The target was peptidase M15 from Prevotella ruminicola, or possibly one domain of it: MWLEVLRKRYNERYGHAEPVVINSGYRSPQLNRKVGGEPTSNHLTGCAADIRVYGKEQLLRYATILLDYADETHQDFDELLMEKNRHNKPWLHFAVRPQGNRRKTDFMVV

The starting design was a 63-residue minibinder: MRERFLRSPLGRRVQARVPERILEEIEPVAERLSPRELLRAYAAALPDDVAEEVIEEFEREFA

Co-folded model of the target and the binder:
């Protein structure tokens, strides 16, 4: 639901016909440790998606759409994090749990 | 409208609360963002209760 809303609204609002591409979803414990993920990572339970973005403009437009949708529908997400690697390549980390969602937002280097 | 937001009492208050490293992250793309997108980006760096307040105030003032 969230990702379909994201795809639809982004394309309509900015005049595109693009898919939302997921770079990373579920991570095994071995892979999670290898990439330096937290022991409590939402990727370990399949609750998180790392969404591909082309630059910070798309990053922040995606974030705005999801935040607006959460407020409009009175729904909570767990994490919406503007992440980047040490080479300044960004992605949007988005997680929703069955319960205990925190609406955590931040800008992080991982 | 972006300039009106940035110079407003709300815009100034929000920018004063956001860590400089995050202001620097947003600066290169700020000209291409709408005021709402810019507000959401800054608010994402604020505590939840502060973020909620600034979003509501923006809705009243700029919507």
């Amino acid at each position: 639901m969230w990702l379909e809303v994201l795809r639809k609204r982004y394309n309509e609002r900015y005049g595109h016909a693009e898919p939302v591409v997921i770079n990373s979803g579920y991570r095994s414990p071995q892979l999670n440790r290898k990439v330096g993920g937290e022991p409590t990572s939402n990727h370990l339970t399949g609750c998180a998606a790392d969404i591909r973005v082309y630059g910070k403009e798309q990053l922040l437009r995606y974030a705005t759409i999801l935040l607006d949708y959460a407020d409009e529908t009175h729904q909570d997400f767990d994490e919406l994090l503007m992440e980047k690697n040490r080479h300044n390549k960004p992605w949007l980390h988005f997680a929703v749990r069955p319960q205990g969602n925190r609406r955590k937002t931040d800008f992080m280097v991982v | 409208m972006r300039e009106r937001f940035l110079r407003s009492p709300l815009g100034r208050r929000v920018q004063a609360r956001v860590p400089e490293r995050i202001l620097e992250e947003i600066e290169p793309v700020a000209e291409r963002l709408s005021p709402r997108e810019l507000l959401r980006a800054y608010a994402a760096a604020l505590p939840d209760d502060v973020a909620e307040e600034v979003i509501e105030e923006f809705e009243r003032e700029f919507a």

The site on the target combined a helical face, including Lys56, Glu57, Leu60, Arg61, Thr64, Leu67, Asp68 and Asp71, with strand residues such as Met82, Lys84, Thr105, Asp106 and Phe107. The binder met it with its third and fourth helices and the loop between them. Every structure here, and every gain or loss in binding, was computed rather than measured. All mutations were in the binder, each variant being made from and compared with the best design so far.

## Variant 1: Ile22Val

Checked in silico, Ile22Val looked like an upgrade. In the binder's third helix, valine rested against the target's Phe107 as isoleucine had, with one carbon fewer. The binder's Arg21 gained a salt bridge to Asp106, its Ala44 a backbone hydrogen bond to the same residue, and its Glu25 a contact with Phe107, although Glu25 lost a backbone hydrogen bond to Lys56. The smaller side chain may have let the binder settle against this strand. Val22 was carried forward.

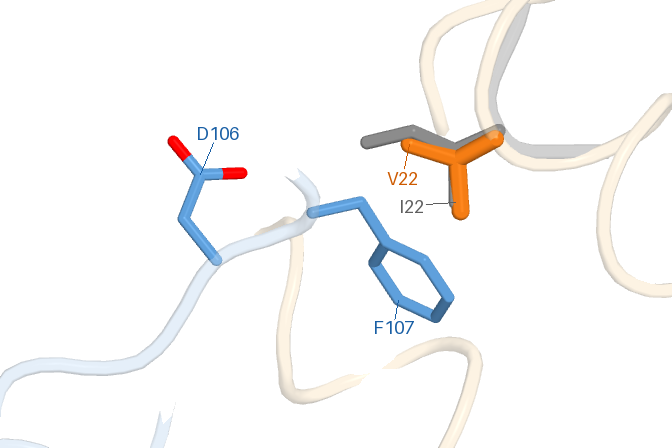
Ile22Val beside the target's Asp106 and Phe107, with the old side chain gray, the new one orange and target residues blue. Dashes in these pictures mark polar contacts in a single prediction; the text counts only contacts that most of the models share.

## Variant 2: Ala41Val

Applied to this binder, Ala41Val was predicted to be detrimental to binding. Both side chains at this fourth-helix position touched the target's Leu60. The binder's Ile26 now reached Leu60 too, but its Ala44 lost the backbone hydrogen bond to Asp106. Valine's extra bulk may have nudged the helix away from the strand, and Ala41 stayed.

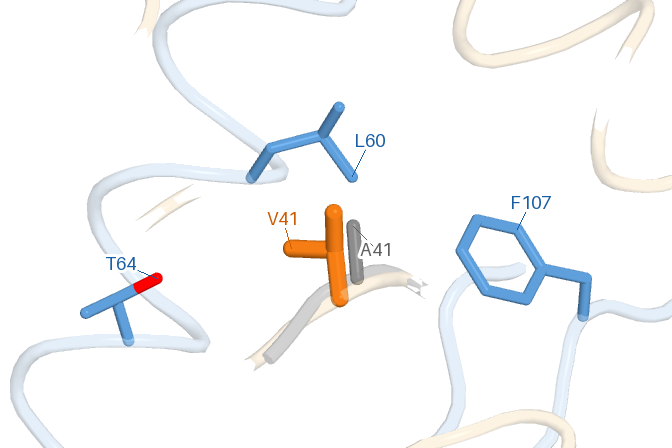
Ala41Val with the target's Leu60, Thr64 and Phe107.

## Variant 3: Arg17Ala+Glu20Arg

For Arg17Ala+Glu20Arg, the model expected binding to rise. These positions, in the binder's second and third helices, made no lasting contact with the target before or after. The contacts therefore did not explain the gain, and neither mutation could be credited alone. Both were kept.

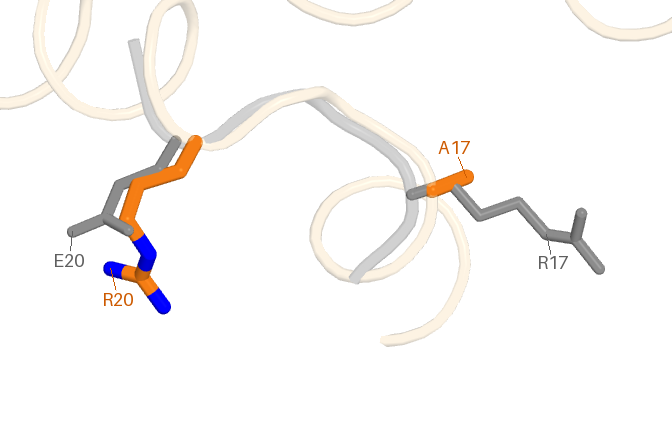
Arg17Ala+Glu20Arg, with no target residue near enough to be drawn.

## Variant 4: Arg40Tyr

In silico, Arg40Tyr came out as a downgrade. From the fourth helix, arginine had lain along the target's Thr64, Leu67 and Asp68, hydrogen-bonded to the Leu67 backbone and formed salt bridges with Asp68 and Asp71. Tyrosine kept the packing but offered only a hydrogen bond to Asp68. A neutral hydroxyl was probably a poor substitute for a positive charge beside two aspartates, and Arg40 remained.

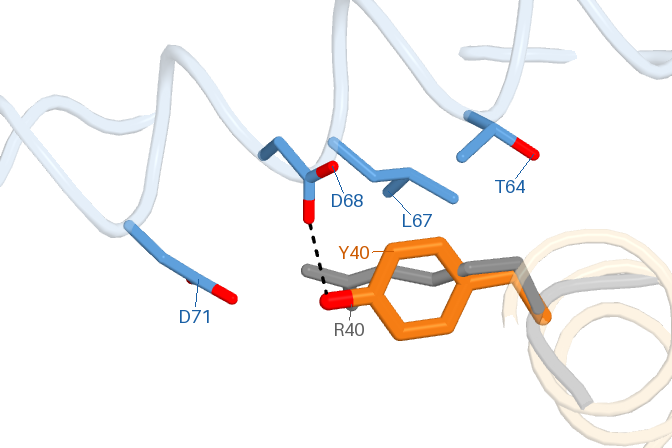
Arg40Tyr with the target's Thr64, Leu67, Asp68 and Asp71.

## Variant 5: Leu39Ile

Leu39Ile was predicted to benefit binding. Neither side chain at this fourth-helix position held a contact with the target, but the binder's nearby Arg36 regained the packing against Asp68 that it had in the starting design. The effect was presumably indirect, perhaps a small adjustment of the helix. Ile39 joined Val22, Ala17 and Arg20 in the best design so far.

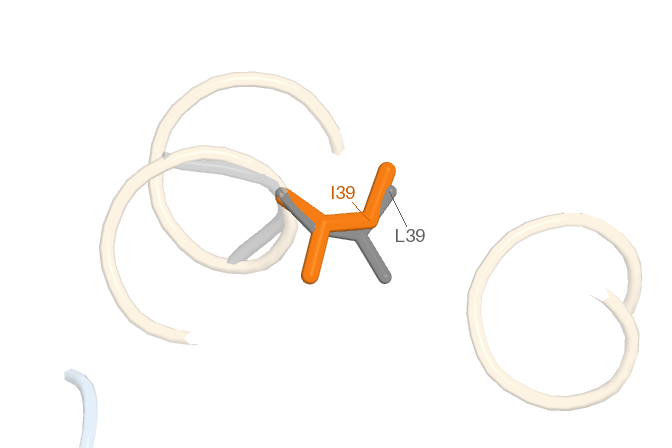
Leu39Ile, with no target residue near enough to be drawn.

## Variant 6: Leu33Phe

With Leu33Phe, the model expected binding to fall sharply. Leucine in the binder's loop had touched the target's Leu60, whereas phenylalanine also reached Lys56 and Glu57. The binder's Glu25 recovered its backbone hydrogen bond to Lys56, but its Arg32 lost both packing against Glu57 and a backbone hydrogen bond to Arg61. The ring apparently made its new contacts at its neighbor's expense, and Leu33 was retained.

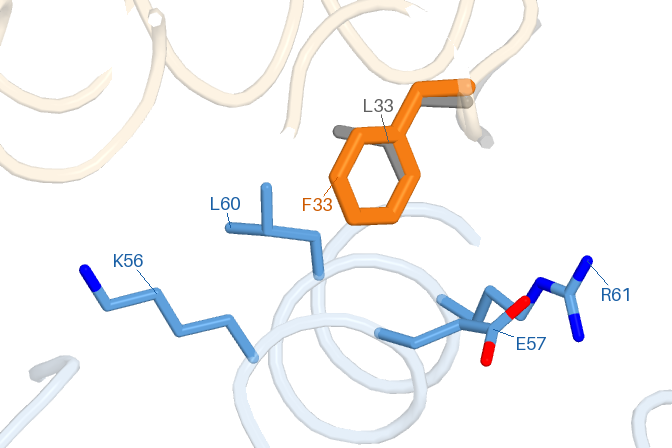
Leu33Phe with the target's Lys56, Glu57, Leu60 and Arg61.

## Variant 7: Val22Ile+Ala41Val

Checked in silico, Val22Ile+Ala41Val looked like a major downgrade. Position 22 still met the target's Phe107 and position 41 its Leu60, while the binder's Arg36 stopped packing against Asp68. The larger residue had fared worse at each position in variants 1 and 2, so both may have contributed. Neither was adopted.

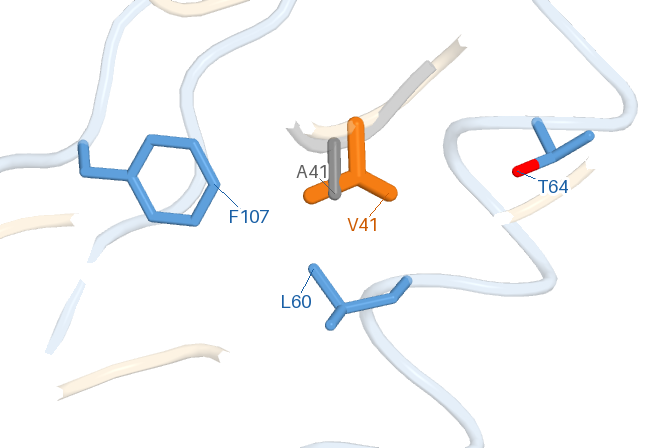
The Ala41Val mutation of this pair, with the target's Leu60, Thr64 and Phe107.

## Variant 8: Ala45Tyr

Applied to this binder, Ala45Tyr was predicted to be highly detrimental. Alanine in the fourth helix had only grazed the target's Asp106 and Phe107, and tyrosine merely brushed Asp106. The contacts said little about so large a loss, though there may have been no room for a ring. Ala45 stayed.

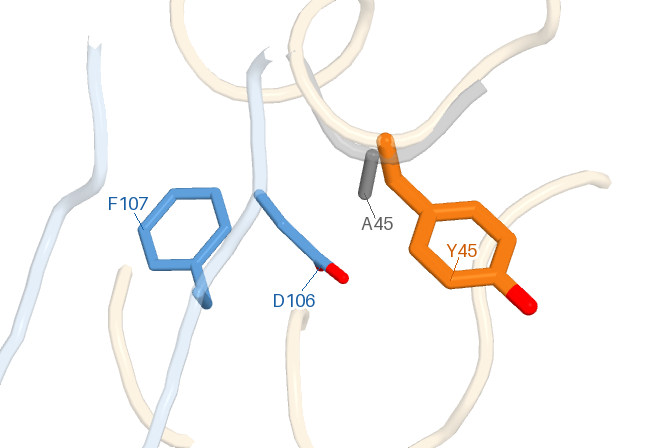
Ala45Tyr with the target's Asp106 and Phe107.

## Variant 9: Ala45Glu

For Ala45Glu, the model expected a steep drop in binding. Glutamate went beyond alanine's light touch, packing against the target's Phe107 and hydrogen-bonding to its backbone, but it also brought a negative charge close to Asp106. Repulsion may have added to the cost, although the tyrosine result suggested that size mattered too. Alanine was again retained.

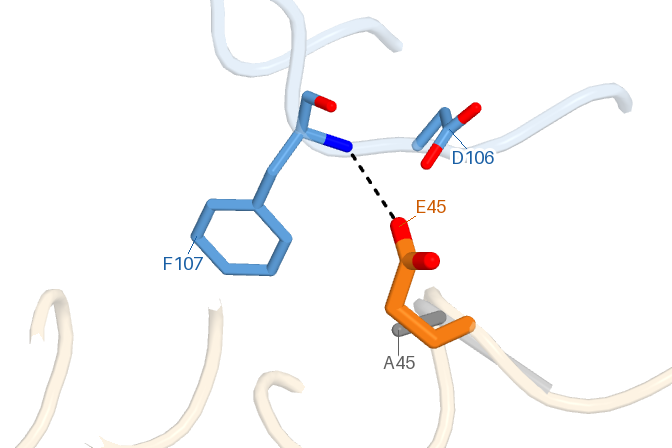
Ala45Glu with the target's Asp106 and Phe107.

## Variant 10: Val29Leu

The in silico check made Val29Leu look like a severe downgrade. Valine in the binder's loop had rested on the target's Lys56. With leucine, the model could not place the binder reliably, leaving no new contacts to interpret. The loop may have depended on valine's compact shape, and Val29 was kept.

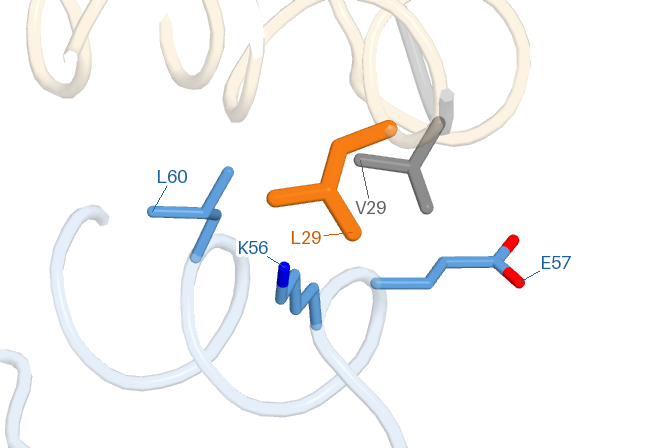
Val29Leu laid onto the earlier design's pose, with the target's Lys56, Glu57 and Leu60.

## Variant 11: Arg40Phe

Arg40Phe was predicted to harm binding greatly. The binder adopted a different pose, with phenylalanine against the target's Leu60, Thr64 and Leu67. Arginine's salt bridges to Asp68 and Asp71 and its hydrogen bond to the Leu67 backbone were gone. As with tyrosine, packing seemed unable to replace the charge, and Arg40 stayed.

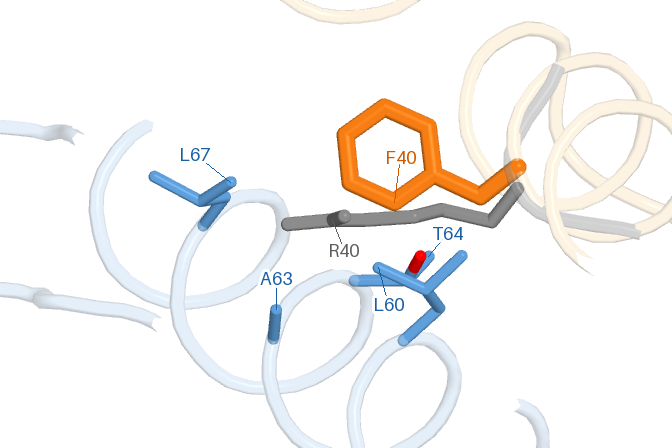
Arg40Phe with the target's Leu60, Ala63, Thr64 and Leu67, the old binder laid onto the new pose.

## Variant 12: Arg21Ser+Ala41Leu

For Arg21Ser+Ala41Leu, the model expected binding to fall a long way. Arg21, in the third helix, had formed a salt bridge with the target's Asp106 and a hydrogen bond to the Phe107 backbone. In the changed pose, serine only skimmed Glu57, and position 41 had moved from Leu60 to Met82. The lost polar anchor, the added bulk or both could have been responsible, and neither mutation was kept.

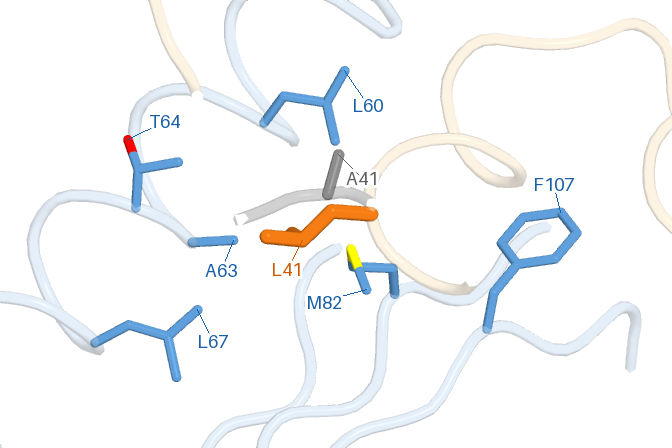
The Ala41Leu mutation of this pair, with the target's Leu60, Ala63, Thr64, Leu67, Met82 and Phe107.

## Variant 13: Val22Phe

Checked in silico, Val22Phe looked like a large step down. Like valine, phenylalanine touched the target's Phe107, but the binder's Glu25 traded its packing on Lys84 for a backbone hydrogen bond to Lys56. Valine had now outperformed two larger hydrophobic residues, suggesting that space here was limited, and it remained.

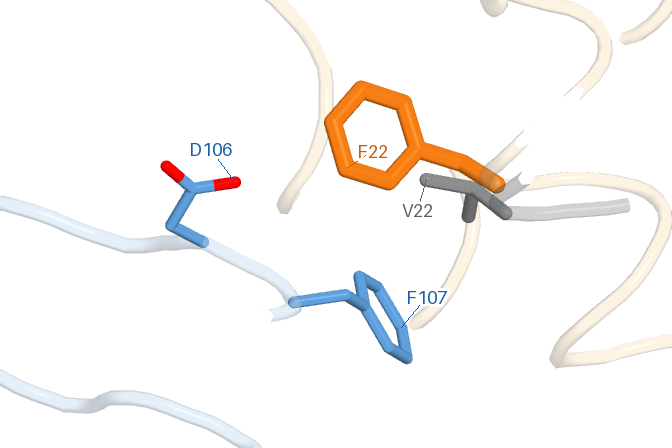
Val22Phe with the target's Asp106 and Phe107.

## Variant 14: Arg40Tyr

Applied again, now to a binder carrying Ile39, Arg40Tyr was predicted to be strongly detrimental. Tyrosine once more kept the packing and hydrogen-bonded to the target's Asp68, giving up both salt bridges and the bond to the Leu67 backbone. These contacts did not explain why the loss was larger than in variant 4. Arg40 was retained.

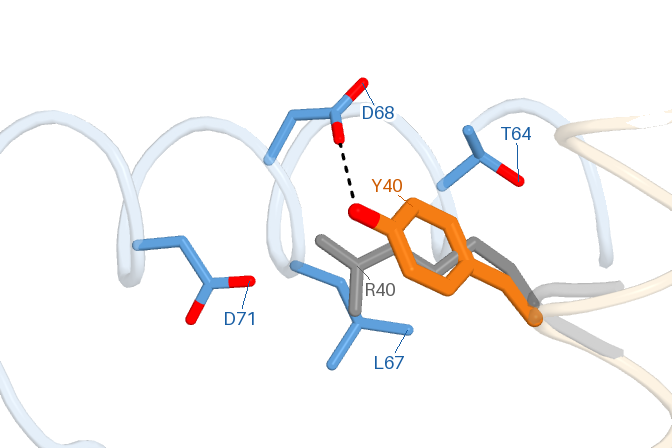
Arg40Tyr with the target's Thr64, Leu67, Asp68 and Asp71.

## Variant 15: Glu37Leu

With Glu37Leu, the model expected binding to drop substantially. Glutamate in the fourth helix had hydrogen-bonded to the target's Tyr14, paired with Arg61 and touched Thr64. Leucine could only pack against Arg61 and Thr64. The binder also lost Arg32's backbone hydrogen bond to Arg61 and Arg36's packing on Asp68, though Glu25 regained its backbone bond to Lys56. This polar spot seemed to need the carboxylate, and Glu37 stayed.

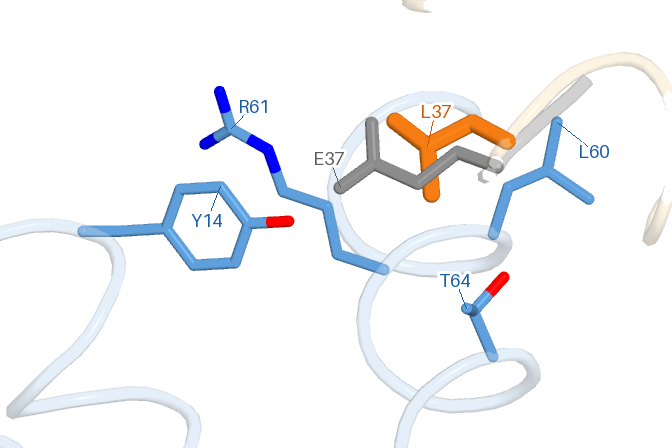
Glu37Leu with the target's Tyr14, Leu60, Arg61 and Thr64.

## Variant 16: Val29Gln

In silico, Val29Gln appeared to be a major downgrade. Where valine had sat against the target's Lys56, glutamine left the model without a dependable pose. A polar and a hydrophobic replacement had now done the same, hinting that length or shape mattered more than polarity. Val29 remained.

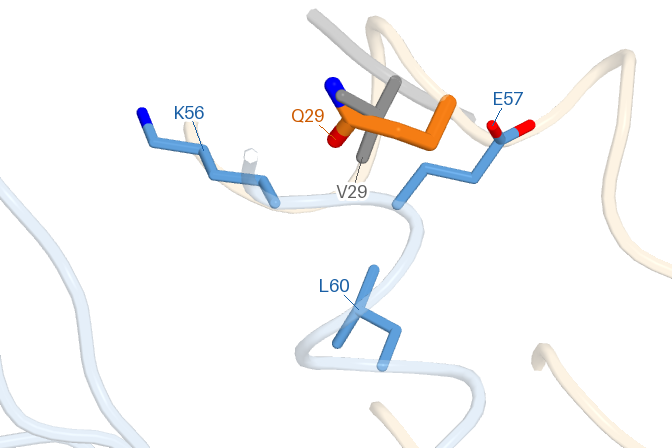
Val29Gln with the target's Lys56, Glu57 and Leu60.

## Variant 17: Ile26Asn

Ile26Asn was predicted to be very unfavorable for binding. Isoleucine in the third helix had lain against the target's Phe107, whereas asparagine touched Leu60 instead. The binder's Glu25 also lost contact with Phe107, although its Ala45 gained one. A polar amide was probably ill suited to these hydrophobic surroundings, and Ile26 was kept.

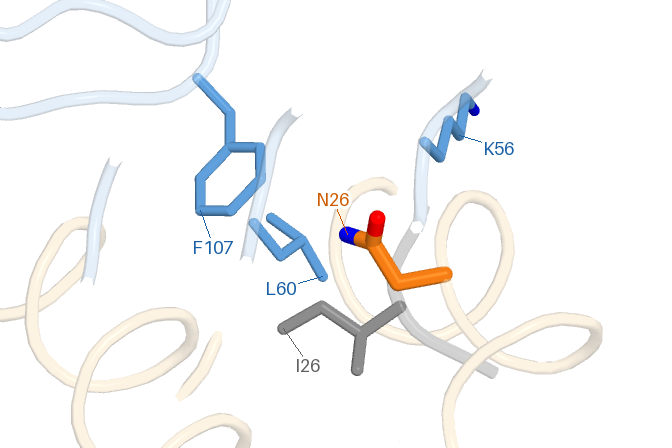
Ile26Asn with the target's Lys56, Leu60 and Phe107.

## Variant 18: Ala44Leu

For Ala44Leu, the model expected a marked fall in binding. Leucine kept this fourth-helix position's backbone hydrogen bond to the target's Thr105 and added packing against Met82, Thr105 and Phe107. Further back along the helix, however, the binder's Arg36 stopped packing against Asp68. The added bulk may have disturbed how the helix sat, so that more contacts made a poorer fit. Ala44 stayed.

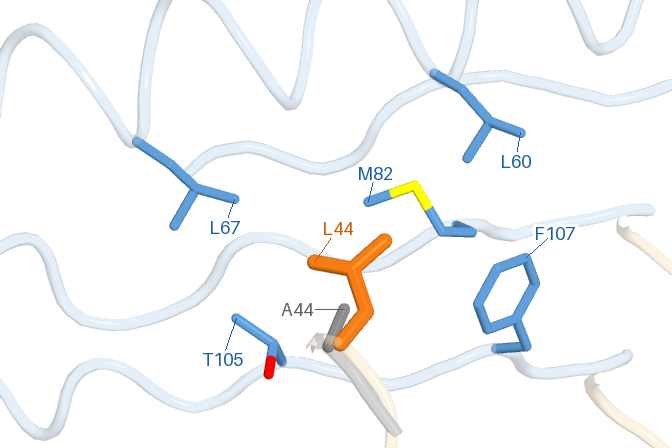
Ala44Leu with the target's Leu60, Leu67, Met82, Thr105 and Phe107.

## Variant 19: Glu25Arg+Arg36Ile

Checked in silico, Glu25Arg+Arg36Ile looked like a severe downgrade. Glu25, in the third helix, had formed salt bridges with the target's Lys56 and Lys84. Arginine kept the packing on Lys84 and Phe107 and hydrogen-bonded to the Met82 backbone, but set a positive charge beside Lys84. In the fourth helix, isoleucine hardly reached Asp68, formerly Arg36's salt-bridge partner, and the binder's Arg40 lost its bond to the Leu67 backbone. Both mutations removed complementary charges, so their shares of the loss could not be separated. Neither was adopted.

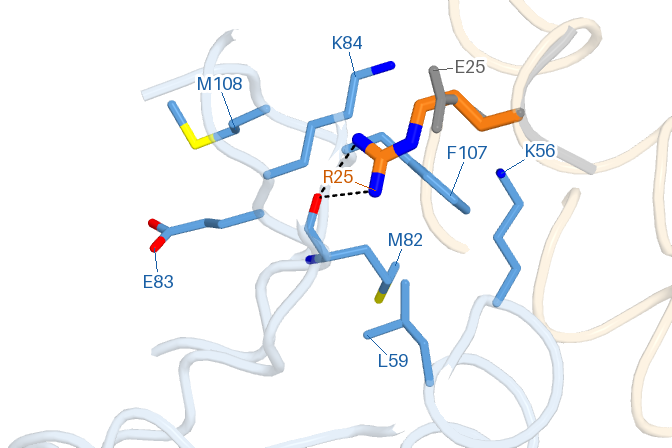
The Glu25Arg mutation of this pair, with target residues including Lys56, Met82, Lys84 and Phe107.

## The final design

The best design overall was variant 5, carrying Arg17Ala+Glu20Arg+Ile22Val+Leu39Ile. It was predicted to bind far better than the starting design, with a confidently modelled interface.

Its sequence was: MRERFLRSPLGRRVQAAVPRRVLEEIEPVAERLSPRELIRAYAAALPDDVAEEVIEEFEREFA

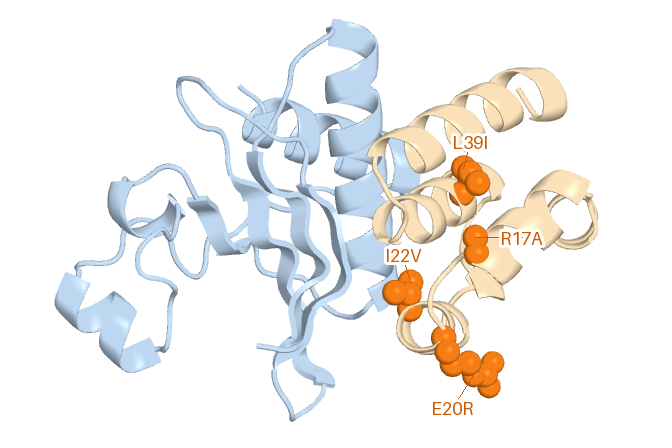
The final complex, with the target pale blue, the binder pale orange and the side chains that differ from the start shown as orange spheres.

The predictions favored a binder that matched the target's charges. Arg40 paired with the target's Asp68 and Asp71, and Glu37 with its Arg61 and Tyr14. Arg21 against Asp106, Glu25 against Lys56 and Lys84, and Arg36 against Asp68 fitted the same pattern, though they were mutated only in pairs.

Between these charges, the predictions favored modest hydrophobic side chains: the binder's Val22 and Ile26 on the target's Phe107, Val29 on Lys56, and Leu33 and Ala41 on Leu60, with alanine also at 44 and 45 near the strand. The changes to avoid were extra bulk at binder positions 22, 29, 33, 41, 44 and 45, a polar residue at 26, loss of charge at 37 or 40, and probably like charges beside the target's Asp106 or Lys84. The predicted gains came from trimming one contact residue and from adjusting positions that did not themselves hold the target.